# Fitting a minibinder to dihydroneopterin aldolase

The binder covered a patch of 7,8-dihydroneopterin aldolase from Halanaerobium where strands met helical segments and a proline-rich loop. This surface mixed hydrophobic side chains with glutamines and arginines.

Target sequence: MKNSIALNEMIFYAYHGVRECEKEQGQRFILNFKAEVDFEAAAVNDDLNKTVSYSEVYKVIRKIVEGNKYDLLESLAYKIICDLFTEFSLLDEIEIEVKKPMVPIPGILSSASVKMSRRRTEVEQNA

Starting binder, 64 residues: GNEKEIETLELEVEKLEIEAQQVVLKAEMIQPKSEGNWLALWAEYTKPDKKVVEIIHKIAELAQ

A model of the two together, with the target as the first chain:
Amino acid sequence: MKNSIALNEMIFYAYHGVRECEKEQGQRFILNFKAEVDFEAAAVNDDLNKTVSYSEVYKVIRKIVEGNKYDLLESLAYKIICDLFTEFSLLDEIEIEVKKPMVPIPGILSSASVKMSRRRTEVEQNA
Amino acid sequence: GNEKEIETLELEVEKLEIEAQQVVLKAEMIQPKSEGNWLALWAEYTKPDKKVVEIIHKIAELAQ
Repeated sequence: MKNSIALNEMIFYAYHGVRECEKEQGQRFILNFKAEVDFEAAAVNDDLNKTVSYSEVYKVIRKIVEGNKYDLLESLAYKIICDLFTEFSLLDEIEIEVKKPMVPIPGILSSASVKMSRRRTEVEQNA
Repeated sequence: GNEKEIETLELEVEKLEIEAQQVVLKAEMIQPKSEGNWLALWAEYTKPDKKVVEIIHKIAELAQ
């Protein structure tokens, strides 16, 4: 990814997961977003209309994370990617990481995560 | 404007984070062996942690 924007360490409380405690009690989720954007024209001309707004991306991600209950974090990541491509035409490639902390578990892991990356062309195969 | 309110909320987050961390230490000491014991500890942990996330979002709104 040569020209990118990123939103790092976004914190949400949500109810994704296959375990009953995850569905009933919820937990914290930490998300990382990175996307390829051709923002050269915006940079050259100081033009807000030629780039992607961090705050608008955040709002879309938050709505999906807080408004759904998926069994699989892969499904959550896929939904986020698809909706971001629909909402932001300037995004060419999106990477999403969804992390859940492994607490309160005495064990060898601090977190579990899913990372998914797609180019727009990989998602638009049915268009 | 909202600086004093934000400072108060940040202190509350610190207290709640300590409460949640105490549950992790309890789990390490007890080493629960059944799913029922784990579910109880999970509930003890998530109650303060849910409040932390809610307060973090409130702080972000106040800082706008």

All structures and binding effects described here were computed rather than measured.

The binder's second helix formed the starting interface. Its E35 made a salt bridge with target R19, W38 lay against target I105 and P106, and W42 sat among target C21, E22, Q25, Q27, V103 and P104. Farther along, D49 paired with target R28, K50 leaned on target Y13, V53 covered target I11, F12 and Y13, and H57 hydrogen-bonded to the target's R62 and I11 backbone. Each mutant was built from, and compared with, the best design so far, called the template. Substitutions always refer to the binder.

## 1. V52→D

With V52→D in the second helix, computed binding went down sharply. The valine had only grazed target R28, and although an aspartate might have paired with that arginine, the mutant could not be placed reliably on the target. The charge may have disturbed the binder's own packing.

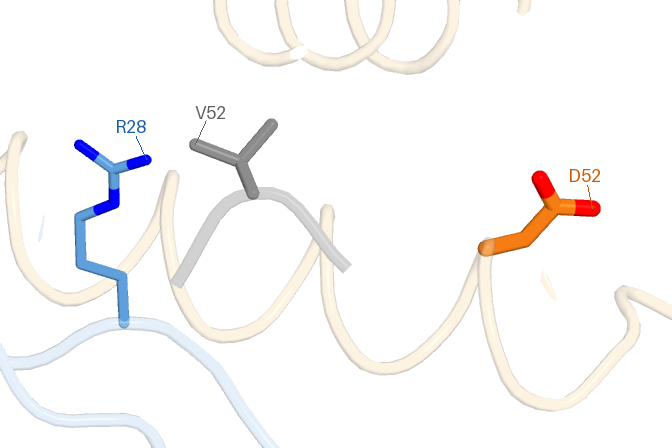
V52→D near target R28, with the mutant laid onto the template's pose; in close-ups the old side chain is gray, the new one orange and target residues blue. Here and below, any dashes link polar atoms that lie close in one sampled model; the discussion ignores those that don't recur across predictions.

## 2. D49→E

D49→E, also in the second helix, scored below the template. The longer glutamate kept the salt bridge with target R28 and reached target Y13, but binder H57 stopped resting against target R62. Accommodating the extra methylene may have cost some fit farther along the helix.

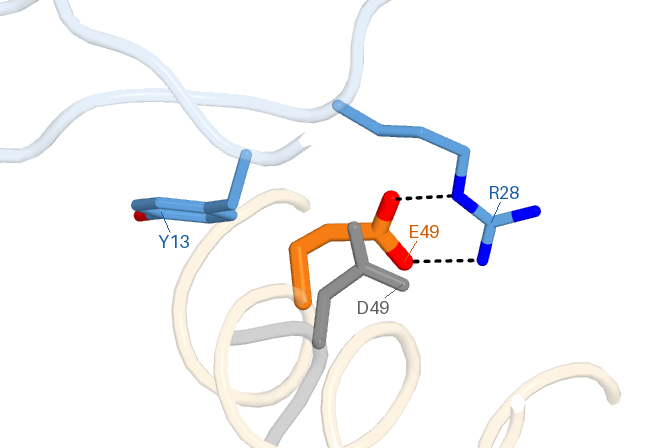
D49→E with target Y13 and R28.

## 3. V13→A

V13→A in the first helix was computed to be favorable, and this mutant became the template. Neither side chain touched the target consistently. Elsewhere, binder V24 met target M102, while binder W42 lost contact with target E22. The benefit was presumably indirect, perhaps a small adjustment between the binder's helices.

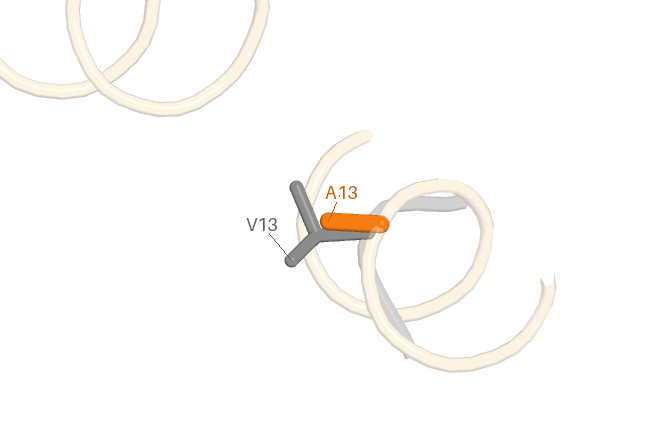
V13→A, with no target residue close enough to be drawn.

## 4. V53→A

Predicted binding was much weaker with V53→A. In the template, this second-helix valine lay across target I11, F12, Y13 and R28, whereas alanine reached only Y13. The binder shifted, and its W42 lost a hydrogen bond to the backbone of target C21. Valine's branched side chain apparently helped seat the helix on the strands.

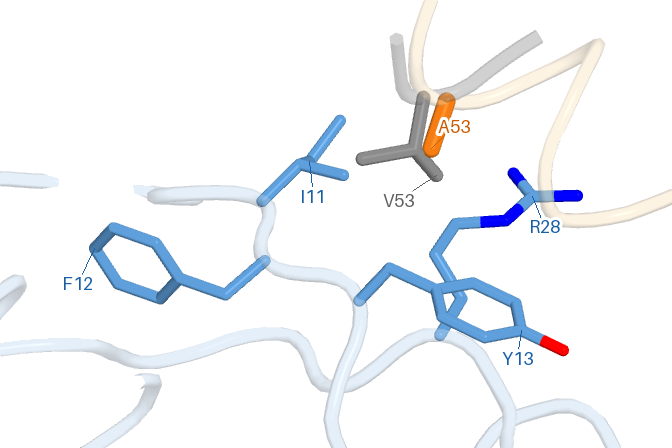
V53→A with target I11, F12, Y13 and R28.

## 5. E17→A

The first-helix substitution E17→A was computed to be unfavorable. Glutamate had brushed target R28, and alanine made no lasting contact, so a loose electrostatic attraction may have been lost. Distant contacts also rearranged: binder W38 left target P104, and binder W42 lost its hydrogen bond to target C21.

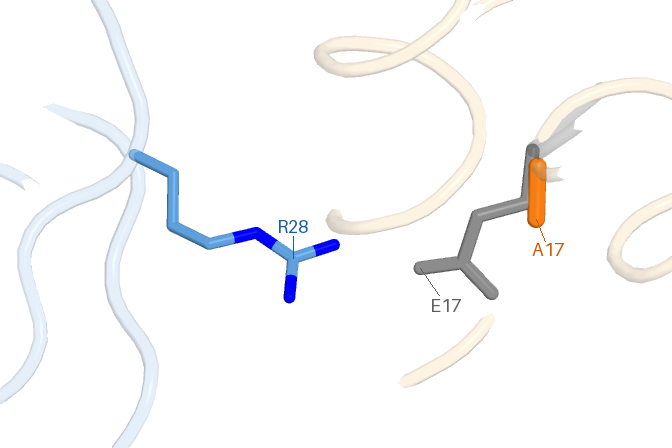
E17→A near target R28.

## 6. T46→Q

Computed binding went up with T46→Q, which was carried forward alongside A13. Midway along the second helix, threonine had only skimmed target Y13, Q25 and G26. Glutamine settled against target Q25 and Q27 and made a backbone hydrogen bond to Y13. Its longer, neutral polar side chain plausibly suited this amide-rich patch. Among other adjustments, binder M29 replaced V24 against target M102, E35 reached target P106, and L39 moved from target C21 to R19.

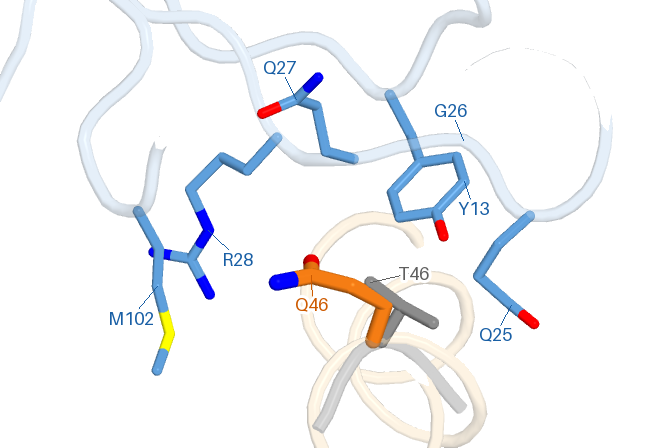
T46→Q with target Y13, Q25, G26 and Q27 among its neighbors.

## 7. W42→Y

W42→Y left predicted binding about the same, and the template kept its tryptophan. That residue contacted target C21, E22, Q25, Q27 and P104 and hydrogen-bonded to the backbone of target M102. Tyrosine retained C21 and Q25 and bonded to the backbone of target G26 instead. An aromatic ring with a hydrogen-bond donor seemed able to fit here in more than one way.

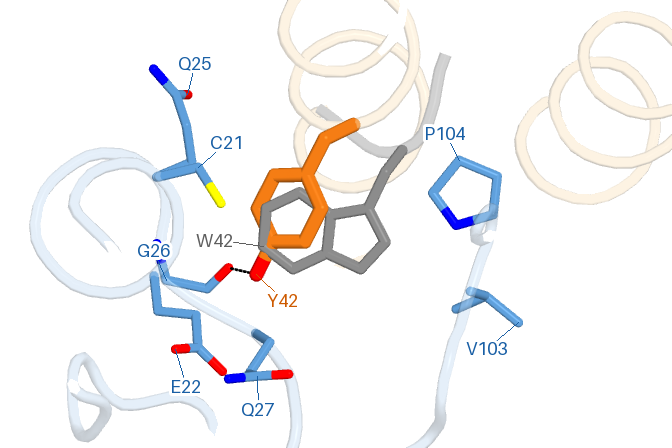
W42→Y amid target C21, E22, Q25, G26, Q27, V103 and P104.

## 8. V53→D

The V53→D mutant scored far below the template. Valine had covered target I11, F12, Y13 and R28, but with aspartate no dependable binding mode emerged. Burying a carboxylate on this largely hydrophobic patch probably cost more than the nearby arginine could repay.

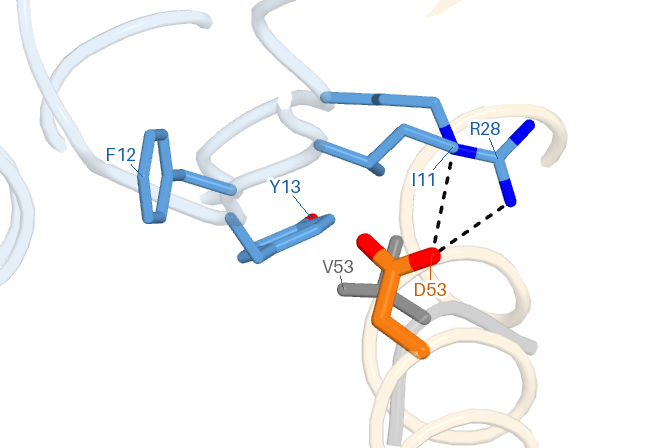
V53→D with target I11, F12, Y13 and R28.

## 9. L39→F

Predicted binding was stronger with L39→F, which joined A13 and Q46 in the template. Early in the second helix, leucine had rested against target R19 alone. Phenylalanine kept that contact and extended to target P104 and P106. Aromatic faces fit well against proline rings, which likely outweighed the loss of the salt bridge between binder E35 and target R19.

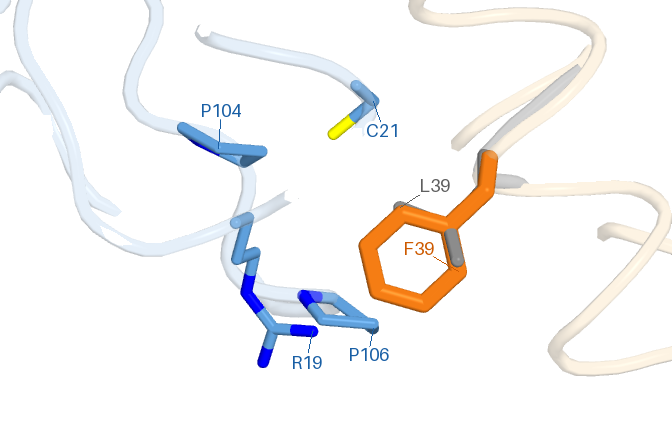
L39→F with target R19, C21, P104 and P106.

## 10. W38→K

With W38→K, one position earlier, computed binding went down. Tryptophan had spread over target P104, I105 and P106, while lysine scarcely reached P106. Binder E35 and F39 also lost that proline. A flexible, charged chain was probably a poor replacement for a broad ring on this nonpolar loop.

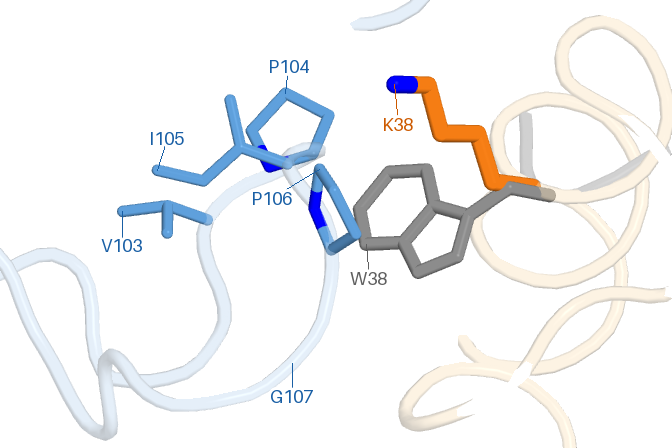
W38→K beside the target loop from V103 to G107.

## 11. Q46→N

Q46→N was computed to be strongly unfavorable. Yet asparagine, like glutamine, contacted target Q25 and Q27 and made the backbone hydrogen bond to target Y13, so the local contacts did not explain the drop. Binder M29 lost target M102 and binder I56 lost target I11, hinting that the shorter side chain held its partners at the expense of the wider fit.

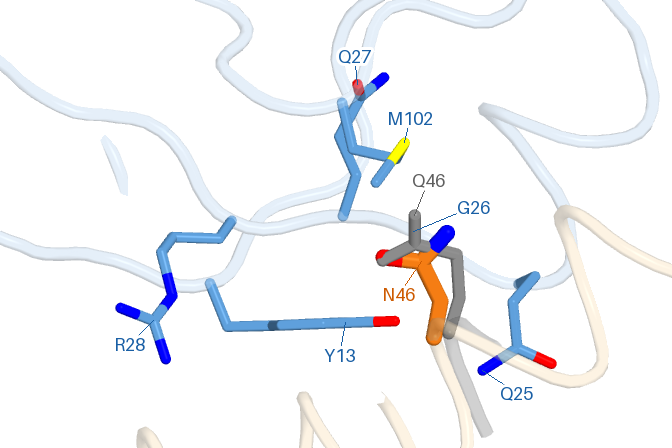
Q46→N with target Y13, Q25, G26, Q27, R28 and M102.

## 12. F39→Y

F39→Y scored roughly level with the template and was not kept. Tyrosine preserved phenylalanine's contacts with target R19, P104 and P106 and added a hydrogen bond to R19, while binder E35 slipped off P106. The ring appeared to do the work, with no net gain from the hydroxyl.

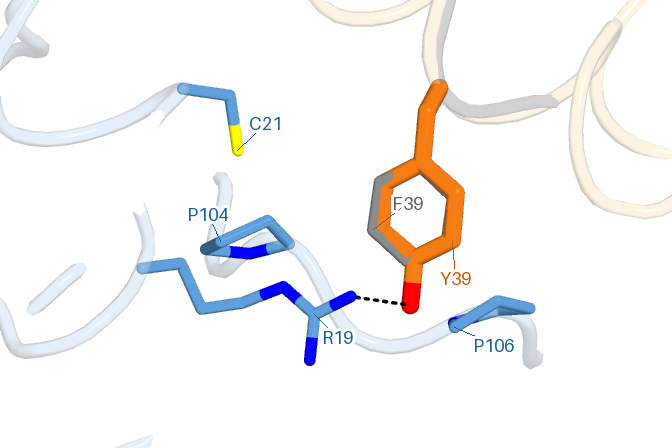
F39→Y with target R19, C21, P104 and P106.

## 13. F39→Q

Predicted binding was weaker with F39→Q. Glutamine gave up target P104 and P106 and made only glancing contact with target R19. New contacts from binder K26 to target M102 and binder K47 to target Q25 evidently did not compensate. Together with leucine and tyrosine, this result suggested a preference for an aromatic ring spanning the arginine and the prolines.

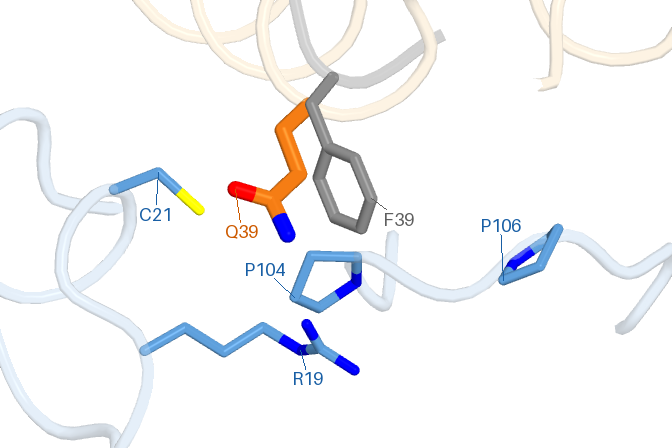
F39→Q with target R19, C21, P104 and P106.

## 14. W42→L

W42→L sent computed binding down steeply. Of tryptophan's partners, leucine kept only target P104, losing C21, E22, Q25, Q27 and the hydrogen bond to the M102 backbone. Neighbors rearranged, with binder E35 regaining its salt bridge to target R19. Since tyrosine had been tolerated, leucine probably lacked the necessary reach, flat surface or hydrogen-bond donor.

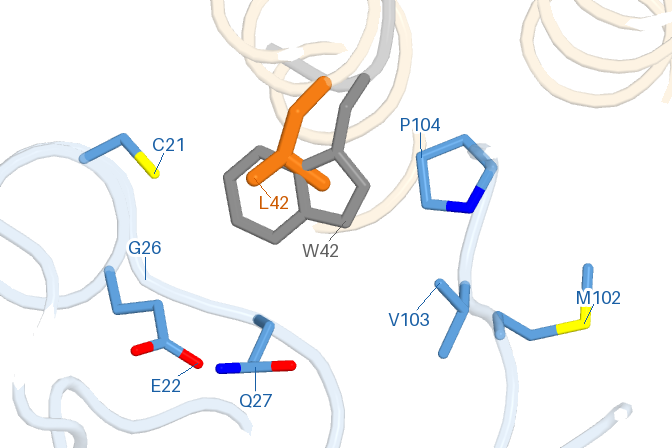
W42→L with target C21, E22, Q27, M102 and P104 among the surrounding residues.

## 15. K26→W

K26→W in the first helix scored below the template. Lysine had been at the fringe of target M102, and tryptophan made fuller contact with it. However, binder E35 lost target P106 and binder W42 lost target Q25. The bulky ring may have gained its contact by nudging the main binding helix.

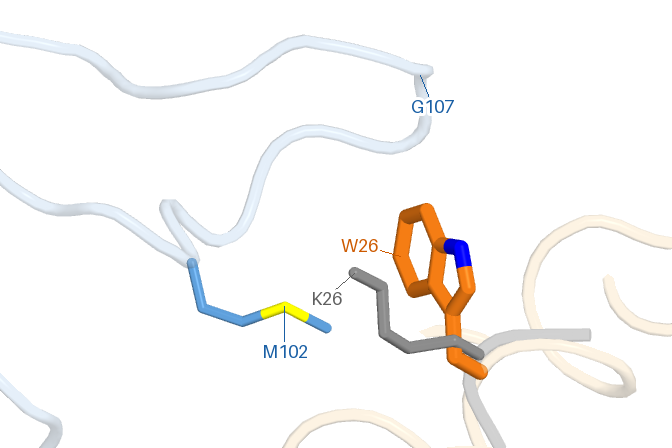
K26→W near target M102 and G107.

## 16. K26→Q

With K26→Q, predicted binding was far weaker. Lysine's light contact with target M102 disappeared, as did binder M29's contact with that methionine, binder E35's with target P106, and binder Q46's backbone hydrogen bond to target Y13. Lysine's own contact seemed too slight to explain this. Because both neutral replacements did worse, its charge may have mattered.

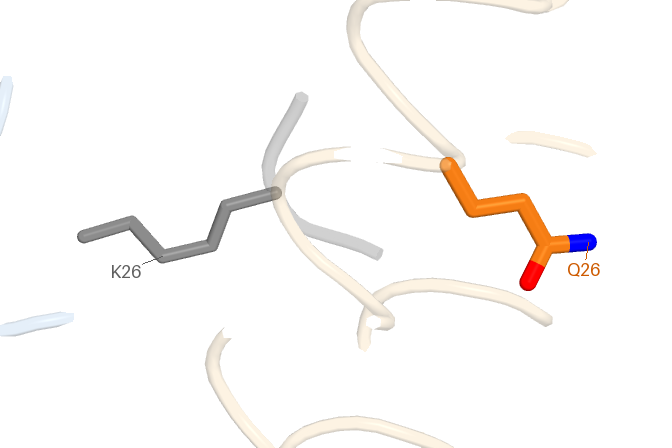
K26→Q, with the old binder laid onto the new pose and no target residue close enough to be drawn.

## 17. V53→L

V53→L was computed to be highly unfavorable. Whereas valine fitted against target I11, F12, Y13 and R28, the leucine mutant had no well-defined placement. Hydrophobicity alone was apparently insufficient: with alanine and aspartate also faring badly, the site seemed to select for valine's size and shape.

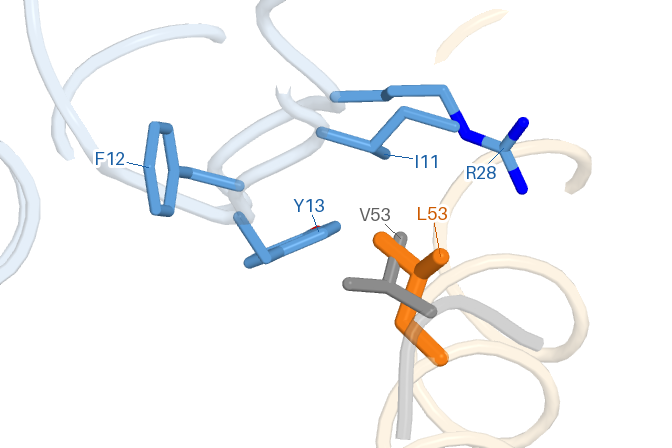
V53→L with target I11, F12, Y13 and R28.

## 18. K47→S

Computed binding went down with K47→S in the second helix. Both residues only grazed target Q25. Binder A43 gained that glutamine, but binder Q46 lost its backbone hydrogen bond to target Y13, M29 left target M102, and I56 left target I11. Serine's lower helix propensity may have loosened this stretch.

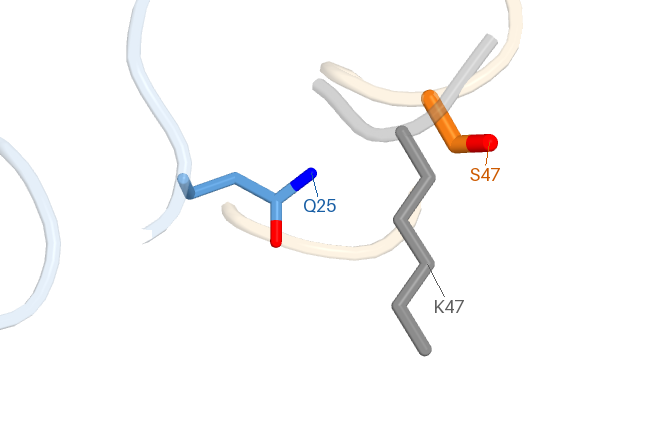
K47→S near target Q25.

## The final design and what the target wants

The best design was mutant 9, carrying V13→A, T46→Q and L39→F. It scored far above the starting binder, and its interface was predicted with confidence.

Final sequence: GNEKEIETLELEAEKLEIEAQQVVLKAEMIQPKSEGNWFALWAEYQKPDKKVVEIIHKIAELAQ

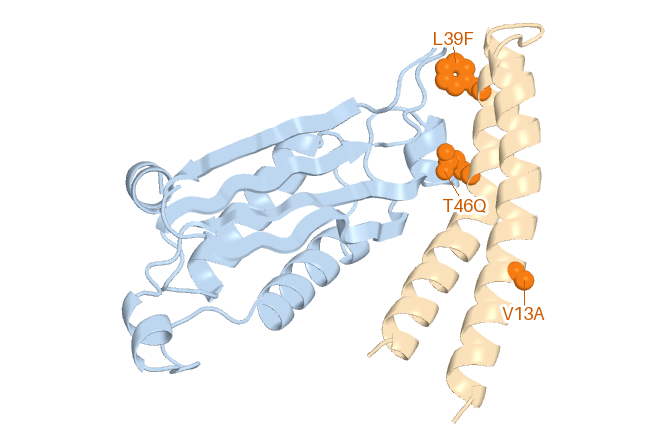
The final complex, with the target pale blue, the binder pale orange and side chains that differ from the start as orange spheres.

The predictions favored one helix linking the target's proline-rich loop to its strands. At the loop end they favored aromatic binder residues: tryptophan at 38 over target P104 to P106, phenylalanine or tyrosine at 39 between target R19 and the prolines, and tryptophan or tyrosine at 42, hydrogen-bonding to the target backbone. In the middle, they favored glutamine at 46 against target Q25 and Q27. On the strands, they favored aspartate at 49 opposite target R28 and valine at 53 over target I11 to Y13. Binder M29, E35, Y45, K50, I56 and H57 completed the modelled interface but were never varied.

The predictions argued against removing those aromatic rings, shortening Q46, lengthening D49, resizing V53, or putting aspartate at 52 or 53. Away from the main contacts, they favored alanine at binder position 13 and keeping binder E17, K26 and K47, whose replacement weakened predicted binding even though they hardly met the target.